# A helical minibinder against a type 11 methyltransferase

The starting design is an 87-residue minibinder built from three helices, and it has no well-defined position on its target, a type 11 methyltransferase from Alphaproteobacteria. Every structure and binding outcome described here comes from computation, not measurement.

Target sequence: MGDYLTLEPSAGTGQLARALIAAGHSPQELTMIERHHALAAALRKIGPTIHRCFLDYAEDVKGRAVFPRIVMNPPFRDVRKHIEAAHSLLDRGGHMEPATLVALVPVTFEHPEAEHLETLPPDTFSTARVHTKIIRIRR

Starting design: MSLEEKKKKFLKLYKEFQIKAGKVQMKIMDGEKVSKSEWKVLKFVNSFLLNRSDIEKITDDEELEKILKDFEEVHKKIIEGLEKEKQ

Computed backbone of the complex, before any changes:
Amino acid sequence: MGDYLTLEPSAGTGQLARALIAAGHSPQELTMIERHHALAAALRKIGPTIHRCFLDYAEDVKGRAVFPRIVMNPPFRDVRKHIEAAHSLLDRGGHMEPATLVALVPVTFEHPEAEHLETLPPDTFSTARVHTKIIRIRR
Amino acid sequence: MSLEEKKKKFLKLYKEFQIKAGKVQMKIMDGEKVSKSEWKVLKFVNSFLLNRSDIEKITDDEELEKILKDFEEVHKKIIEGLEKEKQ
């Protein structure tokens, strides 16, 4: 049985994508979305990459594309918009297991379907002192 | 140890943690239980925002020495915890 198709919105430098691949996730079943040209070009070297703003991408494919697995570290300024956009694409896609979205969000973020998994320490090498948590949304 | 040897050692240890963090993430997505030490791996990797190119650009030996020492101490404690949990 192969891996589930996985979406990573706002993949950035690919730190999360590279960790998943290093742990055994098939690169071909990981779809990354990145709006910045240079970052998207680098990500294409490790797996399928869509050079777009995720919010625009999600609106365009709404009702047509689904992802049984979504893993994300969204921009905190627009965290609610990004979580709702990702949630709209979350679907089992024929798999028996629930579709799963896992996200890093500010501790103040609330969503009625979100399960709190773990609270994380502030970033060690960042000037921004943001308390974060990992949430999971299943469908 | 030279500056370049310190960078190589850091990147090796970081890669080991990167692999472990990815496995923890896959466990979370699959609904599997995550141990205390596995959460610490994920928390630690998530708290380091430095990427490979940032480390490779460091020219201050004292700065790199401090980073490496801090990383080695956390790495040792987490690995010991993971091994203890296998019993």
């Amino acid at each position: 049985m192969g891996d589930y198709l996985t979406l990573e919105p706002s993949a950035g430098t690919g730190q999360l994508a590279r960790a998943l691949i290093a742990a055994g996730h098939s690169p071909q079943e990981l779809t990354m979305i990145e709006r910045h040209h240079a970052l998207a070009a680098a990500l294409r070297k490790i797996g399928p990459t869509i050079h777009r703003c995720f919010l625009d991408y999600a609106e365009d494919v709404k009702g047509r594309a689904v992802f049984p697995r979504i893993v994300m570290n969204p921009p905190f300024r627009d965290v609610r918009k990004h979580i709702e956009a990702a949630h709209s694409l979350l679907d089992r896609g024929g798999h028996m297991e629930p579709a799963t979205l896992v996200a890093l969000v500010p501790v103040t973020f609330e969503h009625p379907e979100a399960e709190h998994l773990e609270t994380l320490p502030p970033d060690t090498f960042s000037t921004a002192r943001v308390h974060t948590k990992i949430i999971r949304i299943r469908r | 140890m030279s500056l370049e040897e310190k960078k190589k050692k850091f990147l090796k240890l970081y890669k080991e943690f990167q692999i472990k963090a990815g496995k923890v993430q896959m466990k979370i997505m699959d609904g599997e239980k995550v141990s205390k030490s596995e959460w610490k791996v994920l928390k630690f990797v998530n708290s380091f925002l430095l990427n490979r190119s940032d480390i490779e650009k460091i020219t201050d030996d004292e700065e790199l020495e401090k980073i490496l020492k801090d990383f080695e101490e956390v790495h040792k404690k987490i690995i010991e915890g993971l091994e203890k949990e296998k019993q």

Each step changes the best design so far and is judged against it.

## The first helix and its neighbours

Step 1 changes Q to E at position 18, and the result is more likely to bind, by the model. The binder now takes up a defined position, with E18 of its first helix resting on target A19. Touching an alanine hardly explains this, but E18 is carried forward.

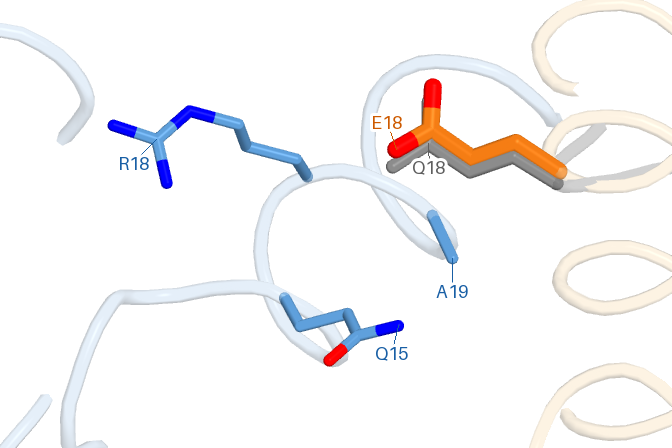
Q to E at position 18 near target Q15, R18 and A19, with the old side chain gray, the new one orange and the target blue. Dashes in these pictures mark polar contacts in a single prediction; some don't hold up in repeat predictions, and the text doesn't count them.

Step 2 combines E to V at position 18 with G to S at position 31, and the model finds binding less likely. E18 had rested on target A19, while loop residue G31 grazed target R136 and R138. Now the binder cannot be placed reliably. Valine is a poor helix former and serine restricts a loop more than glycine does, so either could be responsible.

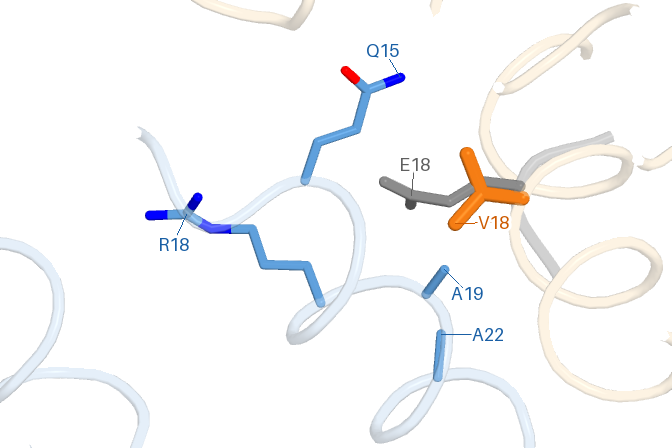
E to V at position 18, with target Q15, R18, A19 and A22.

Step 3, M to A at position 29 with L to Y at position 49, makes predicted binding far less likely. M29 had packed against target V71, and L49, in the second helix, had brushed target D123 and S126. The defined placement disappears. Alanine may be too short to reach the valine, though the bulky tyrosine could also be at fault.

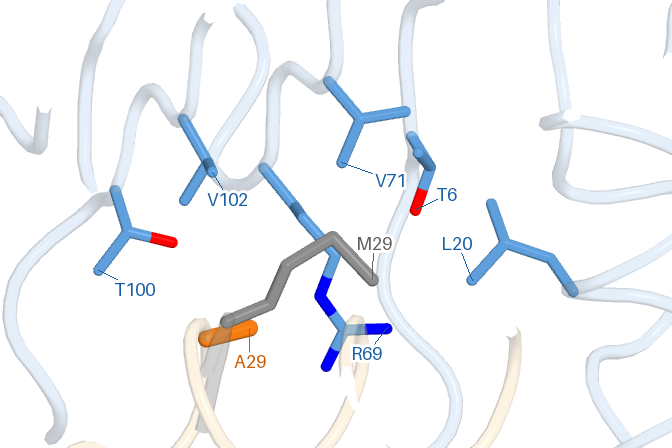
M to A at position 29, with target T6, L20, R69, V71, T100 and V102.

## The helices against the target's strands

Step 4 changes W to F at position 39 and N to Q at position 46, giving a design far more likely to bind, by the model. Both lie in the second helix. F39 keeps tryptophan's contacts with target L117 and E118 and adds I134. N46 only skimmed target L120 and I134, whereas Q46 packs on target L16 and makes a backbone hydrogen bond with target N73.

Binder Q25 also gains target L16, and M29 gains target T100 and V102, although binder Y14, L42 and K43 lose contacts. The smaller ring and longer amide may let both helices seat better. Their shares cannot be separated, and both are kept.

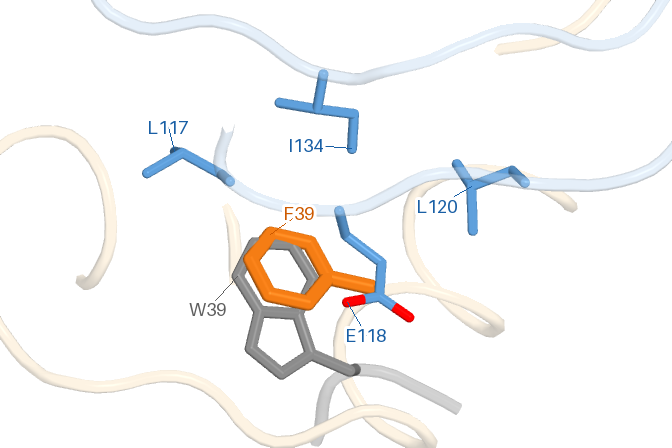
W to F at position 39, with target L117, E118, L120 and I134.

With D to E at position 30 and L to V at position 42, step 5 is less likely to bind in the model. D30 only grazed target M1, R69 and R138, and the longer E30 forms a salt bridge with R69. V42, however, gives up leucine's light touch on target L16 and I134. An exposed salt bridge may not repay lost hydrophobic bulk.

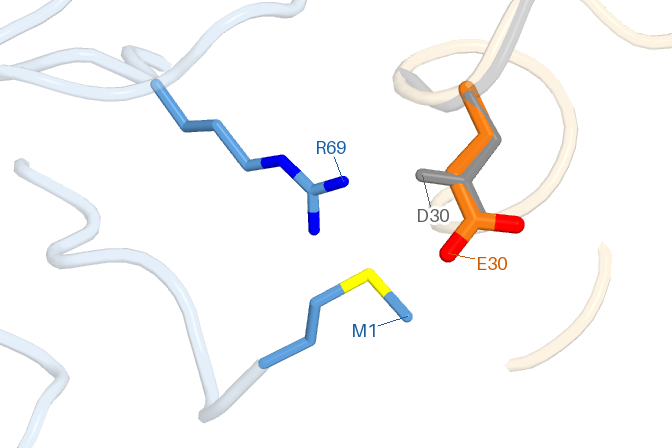
D to E at position 30, with target M1 and R69.

Step 6 changes I to M at position 28, and the modelled likelihood of binding falls sharply. Methionine keeps isoleucine's packing on target V102 and its backbone hydrogen bond with target R136, and adds target L117. But binder M29 loses its packing on target T100 and V102, gaining only a backbone hydrogen bond with T100, and binder V45 leaves target Q15. The longer side chain probably unseats its neighbour.

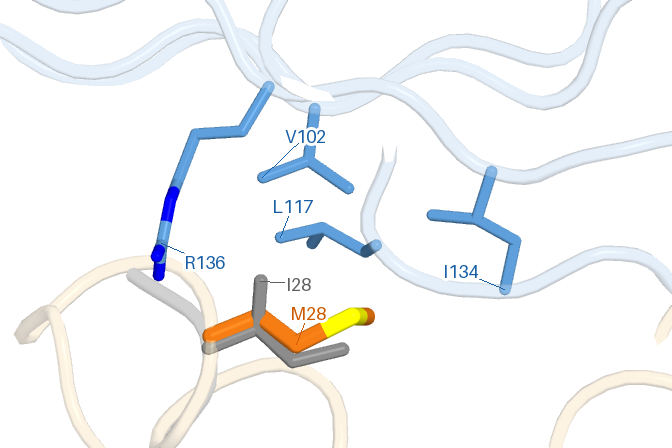
I to M at position 28, with target V102, L117, I134 and R136.

## The target's F125 loop and the helix around A19

Step 7 pairs L to V at position 49 with F to N at position 71 and is far less likely to bind, by the model. L49 lay against target F125 and S126, but V49 meets target Q15 instead. In the third helix, N71 packs on target F125 and hydrogen-bonds to its backbone, where phenylalanine made only glancing contact. Binder V45 and Q46 lose target Q15 and L16. Shrinking two hydrophobic residues may disturb the bundle and shift its seating.

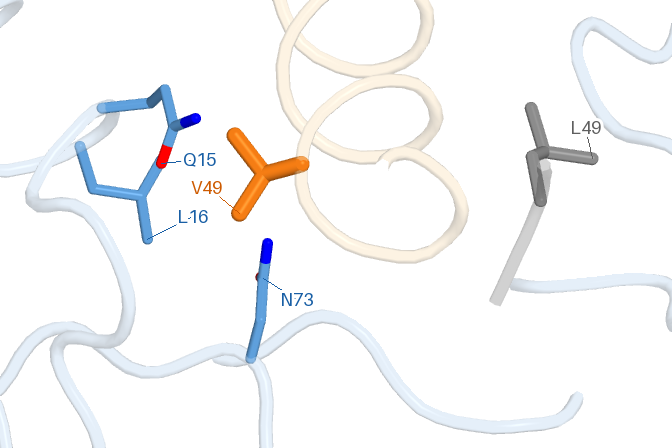
L to V at position 49, with the old binder laid onto the new pose and target Q15, L16 and N73 drawn.

Step 8 brings E to L at position 18 and R to Q at position 52, leaving predicted binding about as likely as before. L18 packs on target R18 and A19 just as E18 does, suggesting that reach matters more here than charge. Q52 removes a positive charge close to target R18 but makes no lasting contact. Neither change is kept.

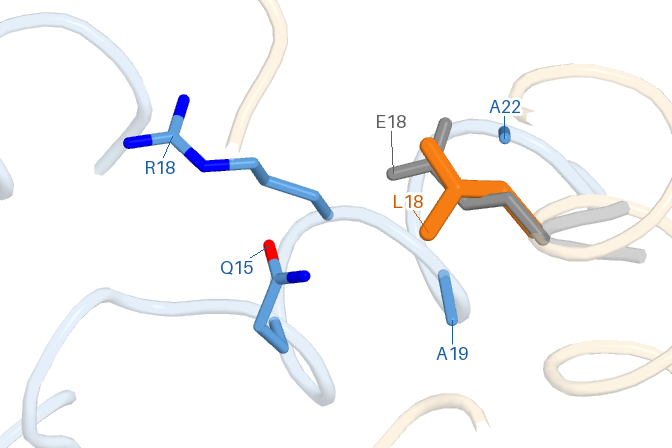
E to L at position 18, with target Q15, R18, A19 and A22.

## The flanks of the first two helices

Step 9 is K to R at position 43, and the model sees little difference in the likelihood of binding. Arginine preserves lysine's packing on target L104 and L120 and hydrogen-bonds to target T132 and the backbone of P121. The long aliphatic stem they share may be what counts. K43 stays.

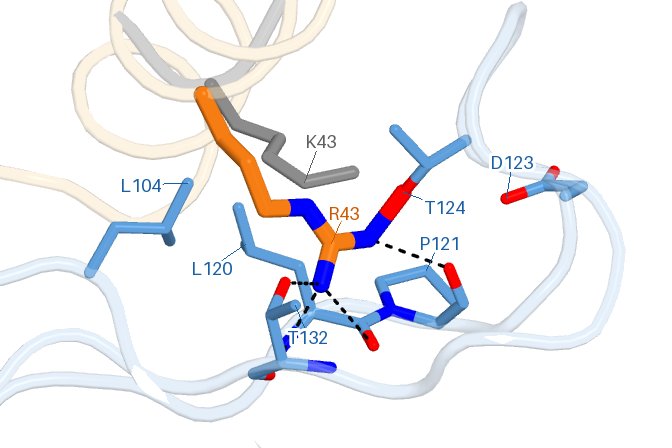
K to R at position 43, with target L104, L120, P121, D123, T124 and T132.

A to Y at position 21, in step 10, leaves the design far less likely to bind, by the model. Alanine hardly reached target A19, while tyrosine presses on both A19 and L16. Despite some new contacts elsewhere, binder Q25 loses target L20 and V71, and M29 loses target T100. The ring probably wedges the first helix away from its seat.

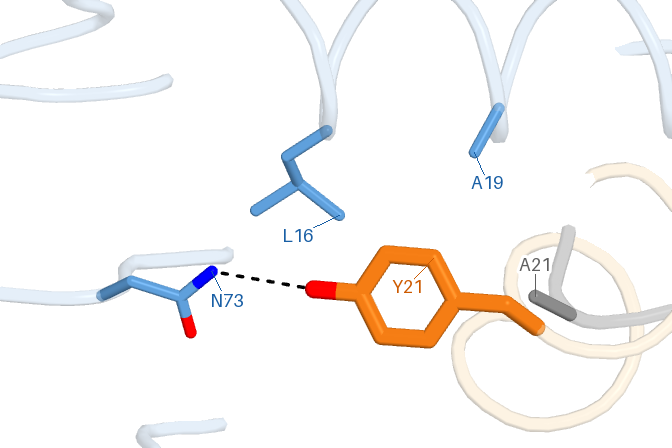
A to Y at position 21, with target L16, A19 and N73.

Step 11 changes Y to I at position 14, and the model makes binding much less likely. Tyrosine only brushed target Q15, and isoleucine has no persistent contact. Binder E18, Q25 and L49 also lose target R18, L16 and S126, respectively. So light a contact does not explain so large a drop, and the tyrosine may help support the binder's own fold.

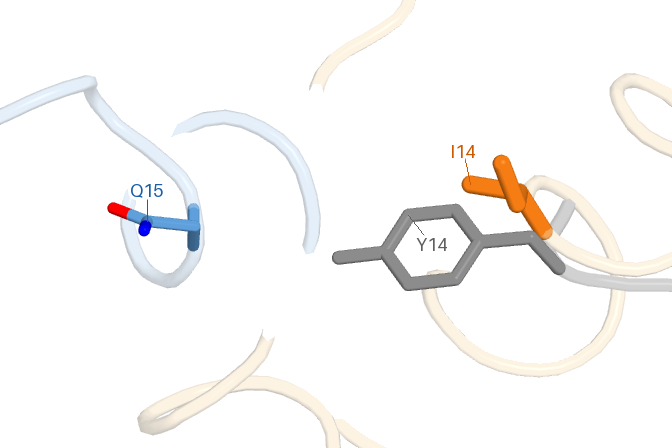
Y to I at position 14, with target Q15.

In step 12, K to N at position 36 and I to V at position 67 leave the design about equally likely to bind, by the model. The salt bridge from K36 to target E118 becomes a hydrogen bond, and V67 loses isoleucine's faint contact with target F125. Both original contacts look dispensable, but with no gain the changes are dropped.

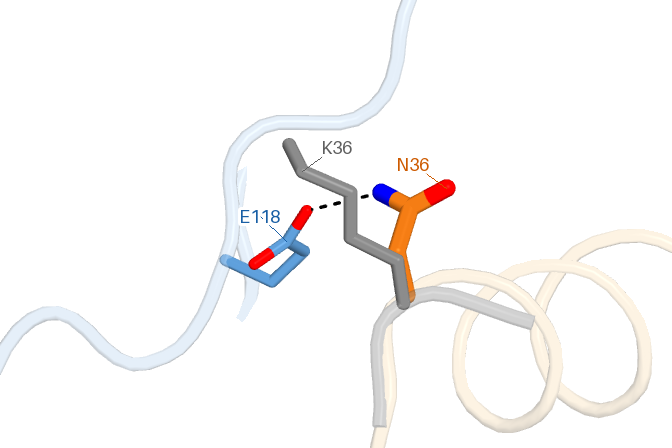
K to N at position 36, with target E118.

## The second helix and the loop beyond it

Step 13 joins K to R at position 43 with L to Q at position 50, and binding becomes far less likely in the model. L50 had no stable contact, whereas Q50 packs on target N73 and F76 and hydrogen-bonds to N73 and the backbone of P74. R43 now only skims target L104 and L120, and binder E18, Q25 and M29 each lose a contact. Since R43 alone was neutral, Q50 or the combination is implicated, perhaps by drawing the binder into a poorer position.

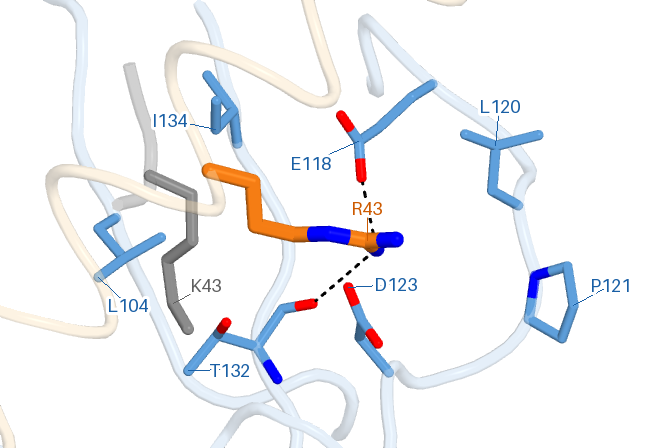
K to R at position 43, with target L104, E118, L120, P121, D123, T132 and I134.

Step 14, L to M at position 42 with F to Y at position 71, is less likely to bind, by the model. Light contacts become firmer, with M42 against target I134 and Y71 against target F125, but binder V45 loses target Q15. These contacts do not clearly explain the decline. Either change might alter packing within the binder.

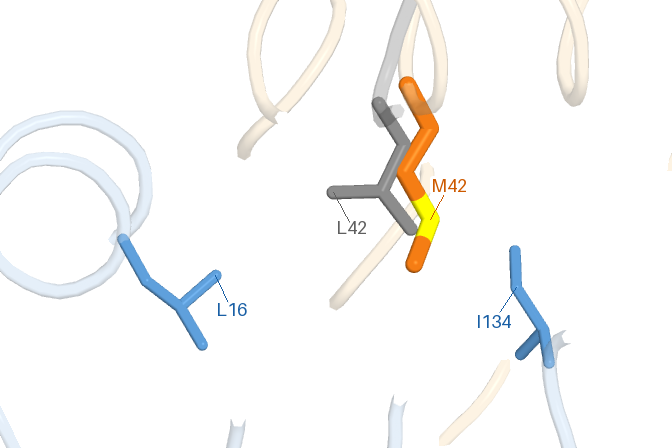
L to M at position 42, with target L16 and I134.

## The first helix over target V71

Step 15 changes M to F at position 29, and the model finds the design more likely to bind. Phenylalanine retains methionine's contacts with target R69, V71, T100 and V102 and extends to T6 and I70. A broad, rigid ring plausibly covers this patch better, even though binder Q25 and M26 lose target L16 and A23. F29 is carried forward.

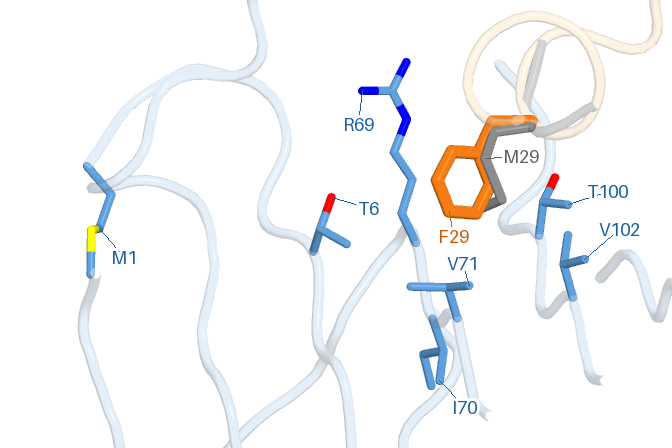
M to F at position 29, with target M1, T6, R69, I70, V71, T100 and V102.

Step 16 makes Q to L at position 25 and L to E at position 50, and it is more likely to bind, by the model. L25 meets the same target L20 and V71 as glutamine did, presumably a better match for these nonpolar partners. E50 lightly touches target N73, where leucine made no stable contact. Binder I28, K43 and Q46 gain packing on target L117, T132 and N73, respectively, while F29 gives up target V71. Both changes are kept, and the credit belongs to the pair.

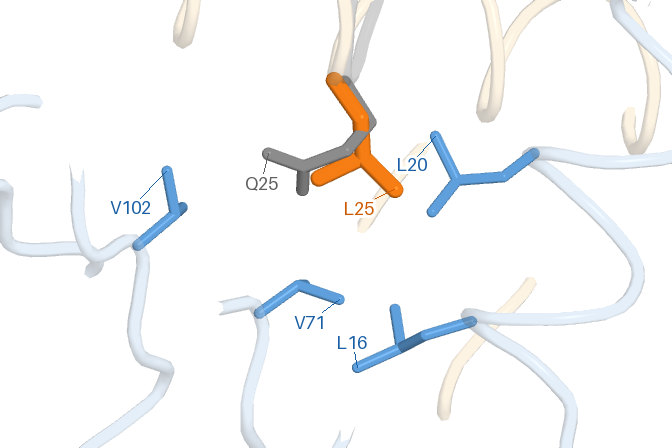
Q to L at position 25, with target L16, L20, V71 and V102.

## What this target wants from a binder

The best design overall comes from step 16 and carries E18, L25, F29, F39, Q46 and E50. By the model, it is far more likely to bind than the start, and its interface is confidently placed.

Final design: MSLEEKKKKFLKLYKEFEIKAGKVLMKIFDGEKVSKSEFKVLKFVQSFLENRSDIEKITDDEELEKILKDFEEVHKKIIEGLEKEKQ

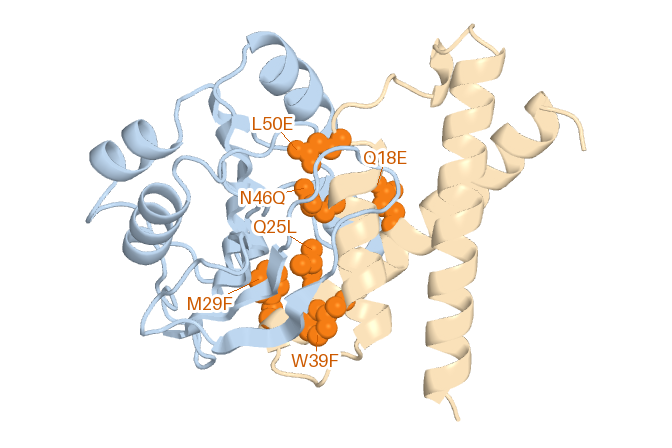
The final complex, with the target pale blue, the binder pale orange and the side chains that differ from the start as orange spheres.

The predictions favor a hydrophobic face on the binder's first helix. L25 and M26 cover target L20, I28 sits on target V102 and L117, and the ring of F29 spreads over target R69, I70, T100 and V102. Backbone hydrogen bonds join I28 and F29 to target R136 and R138. Position 18 appears to accept glutamate or leucine against target R18 and A19.

On the second helix, they favor F39 against target L117 and I134 together with Q46 reaching target L16, N73 and L104. Position 43 suits a long basic side chain lying over target L104 and L120, and the final lysine forms a salt bridge with target D123. Binder F44, S47, F48, D70 and V74 surround target F125, though none was varied.

The predictions argue against a large ring at binder position 21, methionine at 28 and isoleucine at 14. Replacing L42, L49 or F71 also fares poorly, although only paired changes were tried there. Extra hydrogen bonds or salt bridges bring no predicted gain by themselves, so the safer aim is side chains that fit the nonpolar surface while keeping both helices seated.